Researcher: The target is glutaredoxin from Rhodospirillales, with this sequence: MKVEIYTKETCMFCHKAKAWFAEHNIPYEEKDVGTTAAFSAMQERVPGAKTVPQILIDGHVIGGWDNLSAYAEPILKKLRTAYPA

The starting binder is a nanobody: DVQLVESGGGLVQAGGSLGLSCAASGTDSRYYIVGWYRQAPGKQREMVATSLNSFVEIYADSAKGRFTISRDNAKNTVYLQMNSLKPEDTAVYYCNYRSIYGPSGGESYWGQGTQVTVSS

A model of the two together, with the target as the first chain:
């Protein structure tokens, strides 16, 4: 189960999302979109995304911090099948 | 112009089953969090099931083990299979689409609802 997070350096919600995964000992791959090329690459994978963070788990688009935080418990439960506490 | 049309409601005896459908037009269901909600007379609308991009499905306690949310991307349609129906499941059922790309704008759409009536 692979977690990917598209981020920018000056993004508060990106820091919140990364902190959430770190707190729960879930490994993630951070993908910086600080260049126009990198942002465009993100949008090819998540059409319609205008902001960061964008979170994907096993290629499924989860969305940003609002979705991660709103559905944290069921998301964590599913992540624990691959990453036991 | 996004439109959602629920169908599949009707009258069923307790213990029976119904399959609800939510057909979407004007958008792509893959980019939405999709939920089924219900409202019984004199009660507030409540979540029954939610699908987060086929990764996580969330059910209300009253629905767990009896209801299943699913998606057919080819038909741009989301389903709610309801089994072991009880009289307390009697309500108008609504589908709801909410953009998966976060809260900017808070884009949300509702269908007009389909009536489910469970007789004892």
């Amino acid at each position: 189960m692979k977690v990917e997070i598209y981020t920018k350096e000056t993004c508060m919600f990106c820091h919140k999302a990364k902190a959430w995964f770190a707190e729960h000992n879930i490994p993630y791959e951070e993908k910086d979109v600080g260049t126009t090329a990198a942002f465009s690459a993100m949008q090819e994978r998540v059409p319609g995304a205008k902001t960061v963070p964008q979170i994907l788990i096993d290629g499924h688009v989860i969305g940003g911090w609002d979705n991660l935080s709103a559905y944290a418990e069921p998301i964590l439960k599913k992540l624990r099948t691959a990453y036991p506490a | 112009d996004v439109q959602l049309v629920e169908s599949g409601g009707g009258l069923v005896q307790a213990g029976g089953s119904l399959g609800l459908s939510c057909a979407a037009s004007g958008t792509d269901s893959r980019y939405y969090i999709v939920g089924w909600y219900r409202q019984a007379p004199g009660k507030q609308r409540e979540m029954v099931a939610t699908s987060l991009n086929s990764f996580v499905e969330i059910y209300a306690d009253s629905a767990k083990g009896r209801f299943t949310i699913s998606r057919d991307n080819a038909k741009n349609t989301v389903y709610l299979q309801m089994n072991s129906l009880k009289p307390e499941d009697t309500a108008v059922y609504y589908c709801n689409y909410r953009s998966i790309y976060g809260p900017s704008g808070g884009e949300s759409y509702w269908g007009q609802g389909t009536q489910v009536t469970v007789s004892s």

How does it sit?

Modeller: All structures and binding outcomes here are computed predictions, not measurements. With each chain numbered sequentially, the binder's CDR2 lies across the target's His60 to Ile62 strand and the helical residues Tyr71, Pro74, Ile75 and Lys78. CDR3 reaches the target's Val61, Asn67 and the loop from Val46 to Ala49, while CDR1 touches its Pro47 and Tyr71.

Researcher: What happens with leucine in place of the binder's Ile100, in CDR3?

Modeller: The modelled interface is essentially unchanged, so the starting design remains the current lead. Leucine keeps the contact with the target's Val61 and the backbone hydrogen bond to Asn67. It loses Ile62, apparently at little cost.

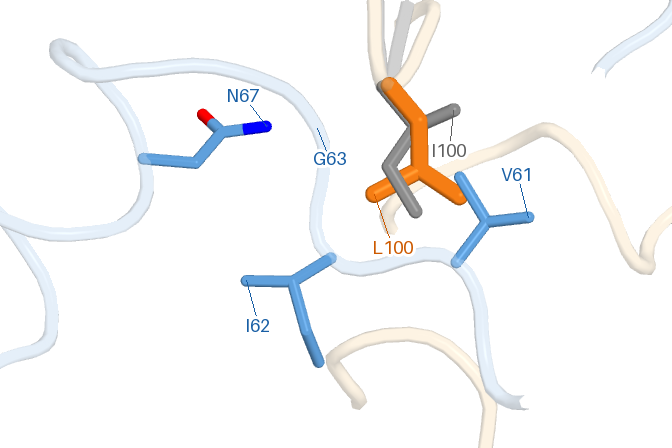
Leucine replacing Ile100 near the target's Val61, Ile62 and Asn67, with the old side chain gray, the new one orange and target residues blue. Dashes in these pictures mark polar contacts in a single prediction; the description keeps to bonds found in a majority of the models.

Researcher: And serine in place of Asn53, in CDR2?

Modeller: The modelled interface improves, and this design becomes the current lead. Both residues bond through their backbone to the target's His60 and donate or accept a hydrogen bond at the Val61 backbone. Those unchanged contacts don't explain the gain, though a shorter side chain may fit more easily beside the strand.

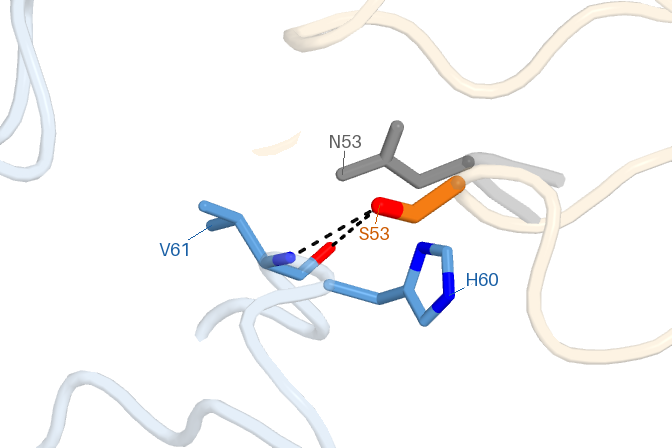
Serine replacing Asn53 beside the target's His60 and Val61.

Researcher: What about tyrosine in place of Ser104, in CDR3?

Modeller: The modelled interface holds level, and Ser104 stays. Serine only grazes the target's Asp66, and the larger ring finds no lasting partner.

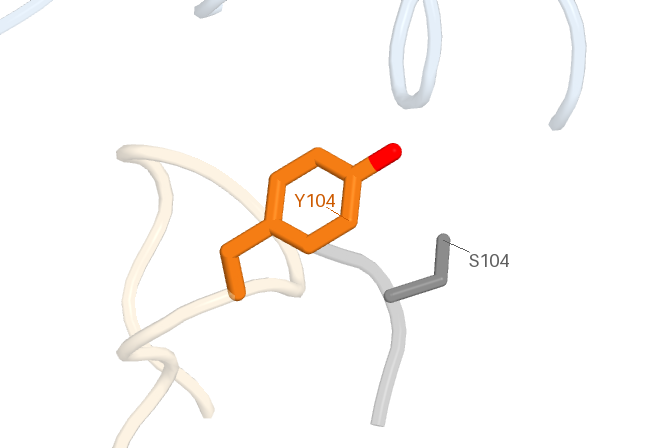
Tyrosine replacing Ser104, with the old binder overlaid on the new pose and no target residue close enough to draw.

Researcher: Leucine in place of Thr50, in CDR2?

Modeller: There is no real change in the modelled interface, so threonine is kept. Leucine turns a glancing contact with the target's Tyr71 into proper packing, but that brings no evident benefit.

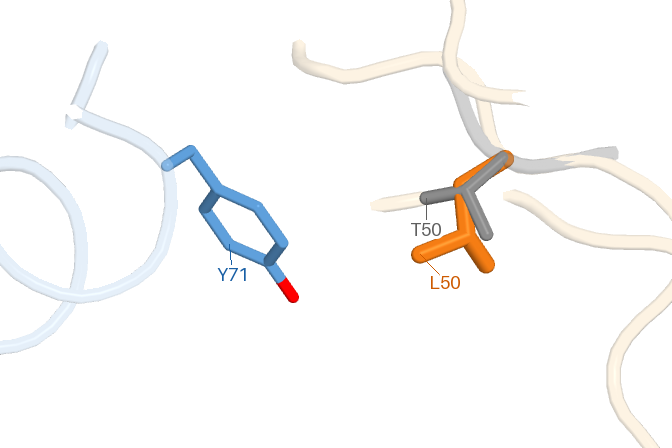
Leucine replacing Thr50 next to the target's Tyr71.

Researcher: How does glutamine in place of Phe55, in CDR2, fare?

Modeller: The modelled interface deteriorates. Phenylalanine rests against the target's Met1, Ile57, His60, Ile62 and Lys78, with a backbone bond to Lys78, whereas glutamine keeps only His60. The binder shifts, gaining contacts with the target's Asn67, Tyr71 and Pro74 but losing both Ser53 hydrogen bonds and Tyr31's contact with Pro47. The ring probably anchors the loop in a largely nonpolar patch.

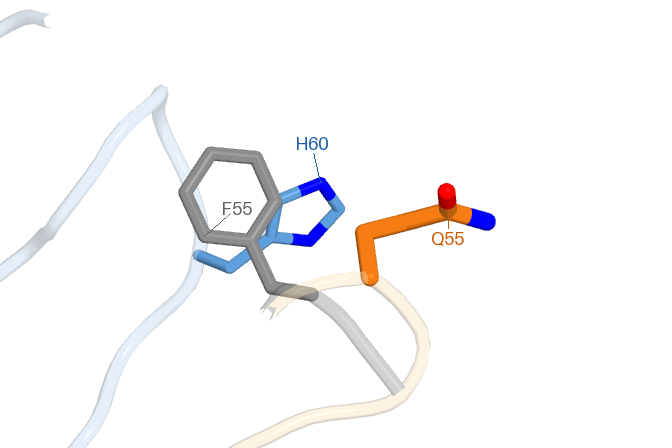
Glutamine replacing Phe55 near the target's His60, with the old binder overlaid on the new pose.

Researcher: And proline in place of its neighbour Ser54?

Modeller: This design's modelled interface deteriorates. Serine only brushes the target's His60 and Lys78. Proline packs against His60, but the binder's Ser53 loses both hydrogen bonds and its Phe55 leaves Ile62. Proline's constrained backbone may distort this turn.

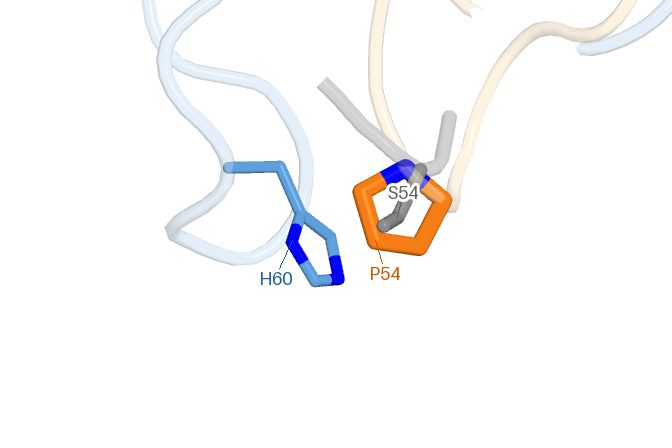
Proline replacing Ser54 beside the target's His60.

Researcher: What does proline in place of Tyr101, in CDR3, do?

Modeller: It improves the modelled interface and joins Ser53 in the current lead. Tyrosine touches the target's Val46 to Ala49, Gln54 and Val61, and bonds to the Pro47 backbone. Proline keeps just Gly48 and Ala49, while the binder's Ile100 loses Ile62 and its bond to Asn67. The contacts don't account for the gain; proline might steady CDR3 in a suitable shape.

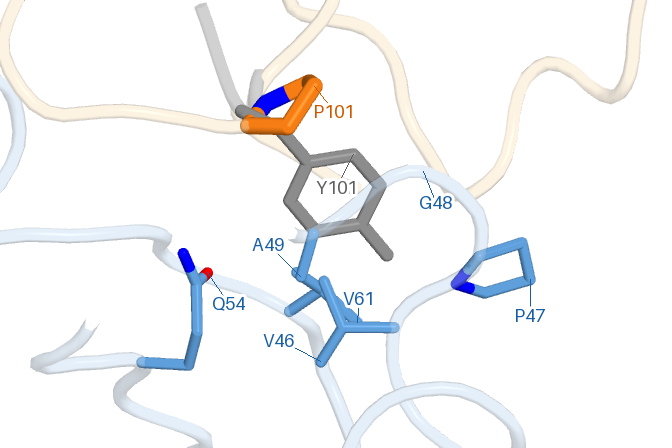
Proline replacing Tyr101 by the target's Val46 to Ala49 loop, Gln54 and Val61.

Researcher: Arginine in place of Tyr31, in CDR1?

Modeller: The modelled interface deteriorates sharply. Tyrosine spans the target's Pro47 and Val61. Arginine retains Pro47 and bonds to its backbone, but gives up Val61. A flat ring probably suits these nonpolar residues better than a flexible, charged chain.

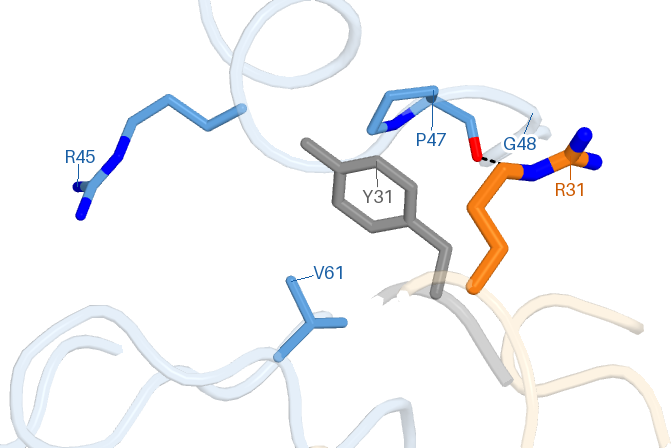
Arginine replacing Tyr31 near the target's Arg45, Pro47, Gly48 and Val61.

Researcher: What about tryptophan in place of Phe55?

Modeller: The modelled interface comes out much the same, and phenylalanine stays. Tryptophan preserves the current lead's contacts here and adds the target's Met1 and Ile75. However, the binder's Ser53 loses its bond to His60 and its Ile58 leaves Pro74, so gains and losses may cancel.

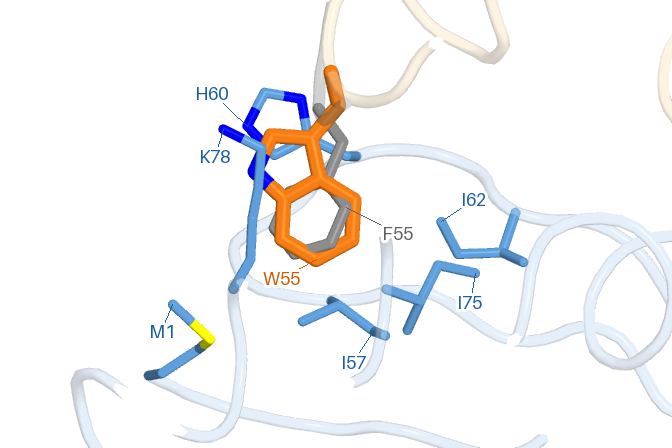
Tryptophan replacing Phe55 among the target's Met1, Ile57, His60, Ile62, Ile75 and Lys78.

Researcher: And threonine in place of Ser53?

Modeller: Here the modelled interface deteriorates. Both hydrogen bonds to the target survive, and threonine also presses against Val61. Its extra methyl group may crowd a site that favors a small residue.

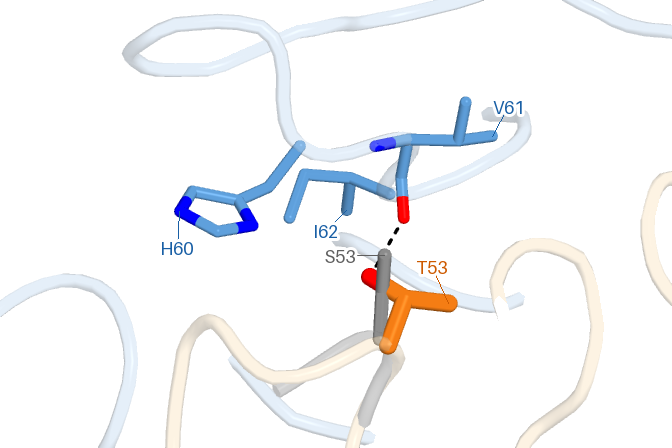
Threonine replacing Ser53 along the target's His60, Val61 and Ile62.

Researcher: Leucine in place of Arg30, in CDR1?

Modeller: The modelled interface deteriorates greatly. Arginine scarcely reaches the target's Val61, and leucine makes no stable contact, which hardly explains so large an effect. Arginine might support the shape of CDR1.

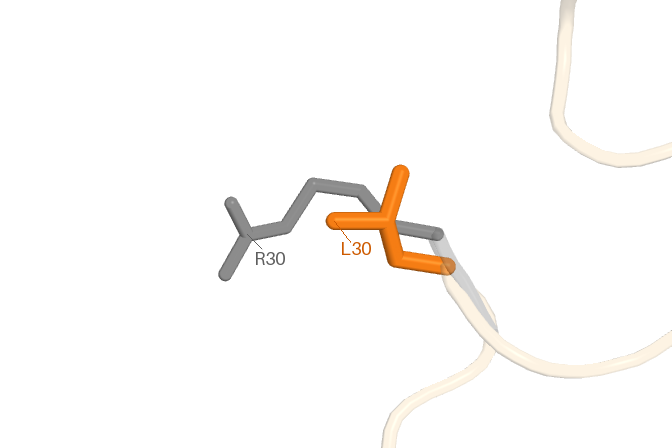
Leucine replacing Arg30, with no target residue close enough to draw.

Researcher: What does leucine in place of Ile100 do now that Ser53 and Pro101 are present?

Modeller: It leaves the modelled interface about level, so isoleucine remains. Isoleucine now touches only the target's Val61. Leucine adds Ile62 and the backbone bond to Asn67, and the binder's Pro101 gains a backbone bond to Gln54, all without a clear predicted advantage.

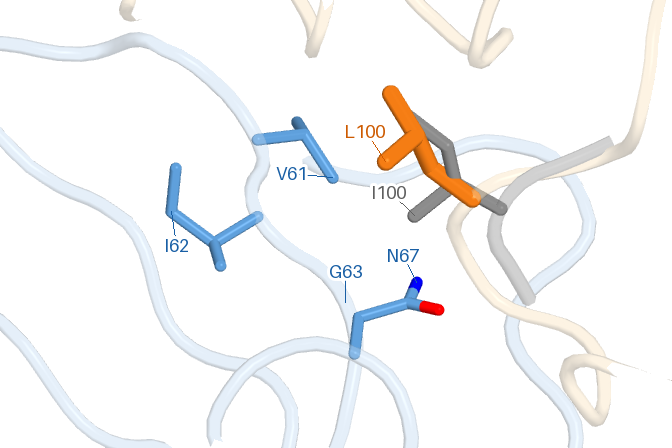
Leucine replacing Ile100 in the Pro101 design, near the target's Val61, Ile62 and Asn67.

Researcher: Threonine in place of the binder's Ser54?

Modeller: The modelled interface deteriorates, even though a faint contact with the target's His60 becomes a hydrogen bond. Like proline, threonine restricts the backbone more than serine does, which may strain the turn.

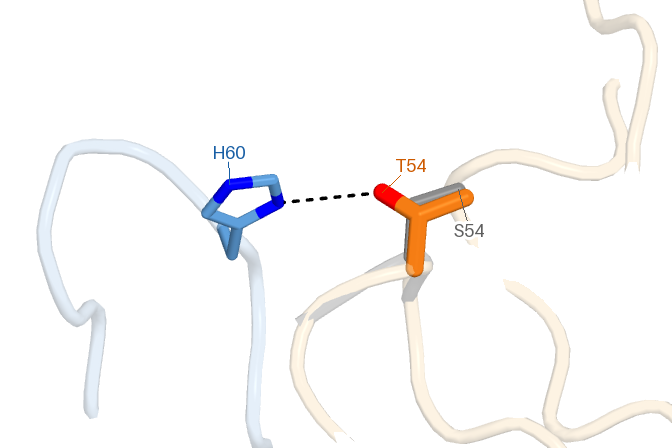
Threonine replacing Ser54 beside the target's His60.

Researcher: How about phenylalanine in place of Val56, in CDR2?

Modeller: There is a large deterioration in the modelled interface. Valine sits against the target's Pro74, Ile75 and Lys78. The ring keeps Lys78 but otherwise moves to Ile57 and Ile62, suggesting it is too bulky for valine's spot. The binder's Ile33 gains Asn67, but its Tyr31 loses Val61, Leu52 loses Tyr71 and Ser53 loses its His60 bond. Its Lys64 also approaches the target's like-charged Lys77.

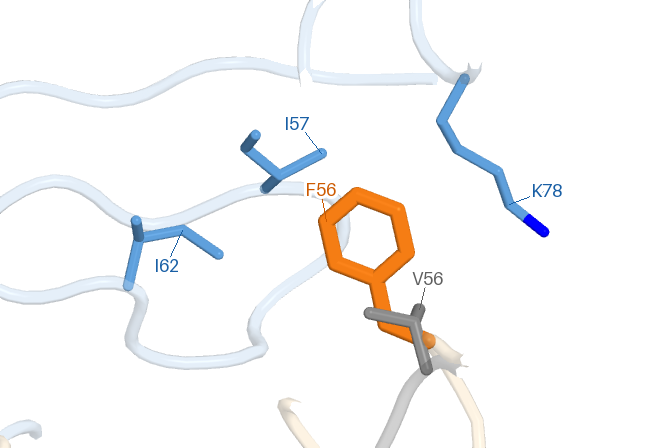
Phenylalanine replacing Val56 near the target's Ile57, Ile62 and Lys78, with the old binder overlaid on the new pose.

Researcher: And lysine in place of Ile58, in CDR2?

Modeller: The modelled interface improves, and Lys58 is carried into the current lead. Isoleucine lies against the target's Tyr71 and Pro74. Lysine gives up Pro74, keeps Tyr71 and forms a hydrogen bond to the Ala70 backbone. Its long carbon chain can rest on the ring while its amine reaches a carbonyl, which plausibly explains the gain.

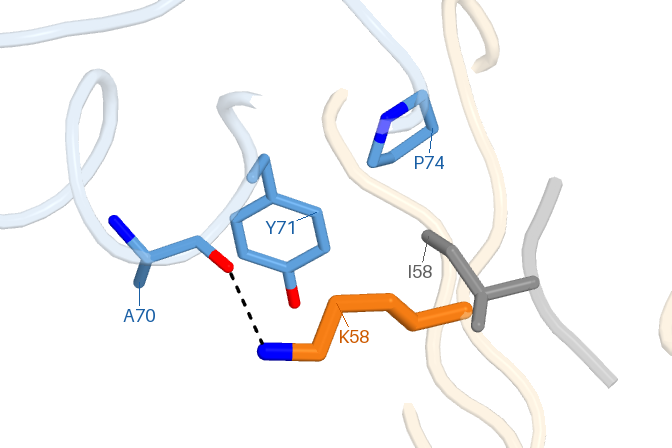
Lysine replacing Ile58 by the target's Ala70, Tyr71 and Pro74.

Researcher: Serine in place of Leu52, in CDR2?

Modeller: The modelled interface deteriorates severely, and the binder can no longer be placed reliably. Leucine bridges the target's Ile62 and Tyr71. Small, polar serine presumably leaves a gap in this hydrophobic center.

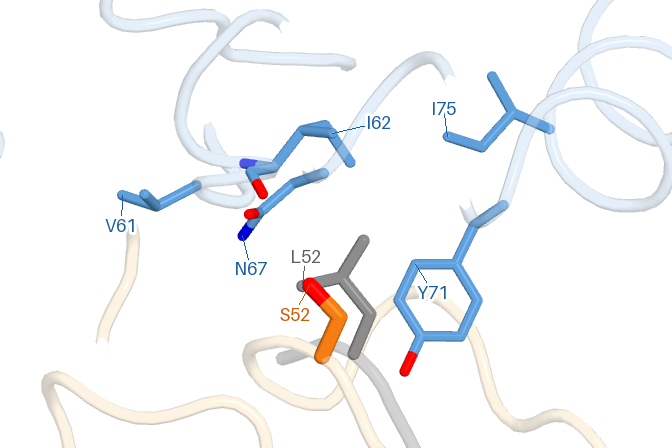
Serine replacing Leu52 near the target's Ile62, Tyr71 and Ile75.

Researcher: What happens with tryptophan in place of Lys58?

Modeller: The modelled interface deteriorates. Tryptophan covers the target's Tyr71 and Pro74, as isoleucine did, and the binder's Val56 picks up Lys78. The bond to Ala70 disappears, supporting the idea that it matters more than added packing.

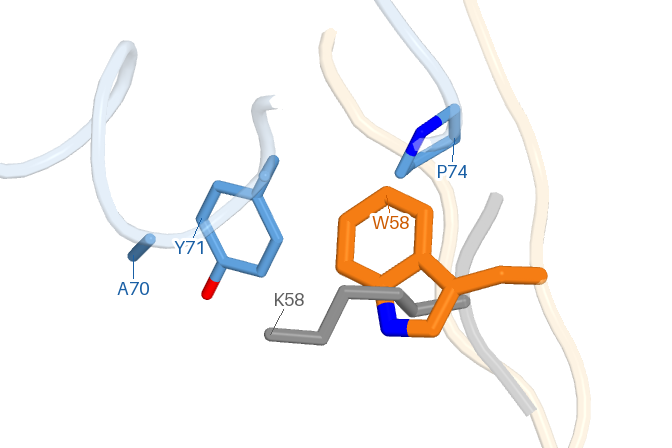
Tryptophan replacing Lys58 by the target's Ala70, Tyr71 and Pro74.

Researcher: And valine in place of Ser53?

Modeller: With this replacement the modelled interface deteriorates. Valine makes neither of serine's hydrogen bonds and only skims the target's His60, Val61 and Ile62. It has threonine's branching and no hydroxyl, so both shape and chemistry probably count against it.

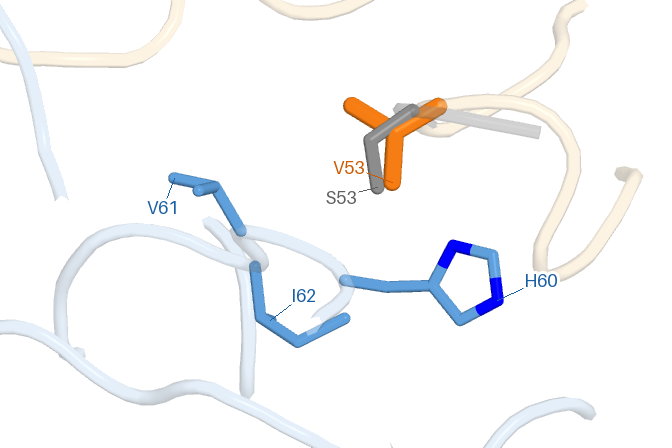
Valine replacing Ser53 along the target's His60, Val61 and Ile62.

Researcher: Which design is best overall?

Modeller: The one carrying Ser53, Lys58 and Pro101. Its modelled interface is confidently predicted and greatly improved over the start. Its sequence is: DVQLVESGGGLVQAGGSLGLSCAASGTDSRYYIVGWYRQAPGKQREMVATSLSSFVEKYADSAKGRFTISRDNAKNTVYLQMNSLKPEDTAVYYCNYRSIPGPSGGESYWGQGTQVTVSS

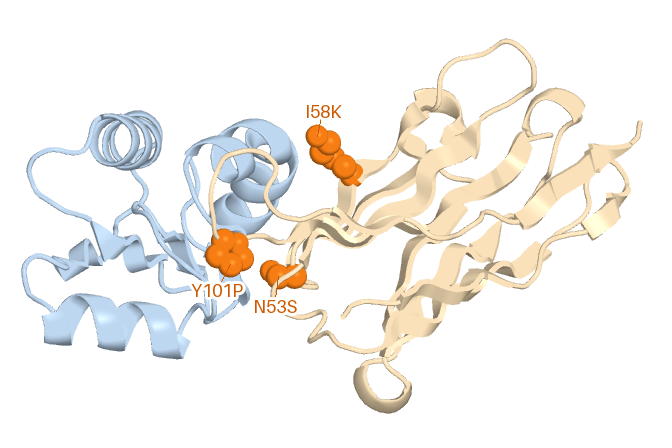
The final complex, with the target pale blue, the binder pale orange and the side chains that differ from the start as orange spheres.

Researcher: What does this target want from a binder?

Modeller: The predictions favor a closely fitted, mostly hydrophobic CDR2. The binder's Leu52 bridges the target's Ile62 and Tyr71, an aromatic at position 55 covers Ile57, His60, Ile62 and Lys78, and compact Val56 meets Pro74 and Ile75. Alongside these, they favor small Ser53 bonding to the target's His60 and Val61, and Lys58 reaching the Ala70 backbone. In the other loops, they favor Tyr31 across the target's Pro47 and Val61, isoleucine or leucine at 100 against Val61, and Pro101 by Gly48 and Ala49.

They argue against small polar residues at binder position 52, losing the ring at 31 or 55, bulk at 56, branching at 53, and proline or threonine at 54. Arg30 is also worth keeping despite its slight contact. Extra contacts alone do not reliably improve the modelled interface.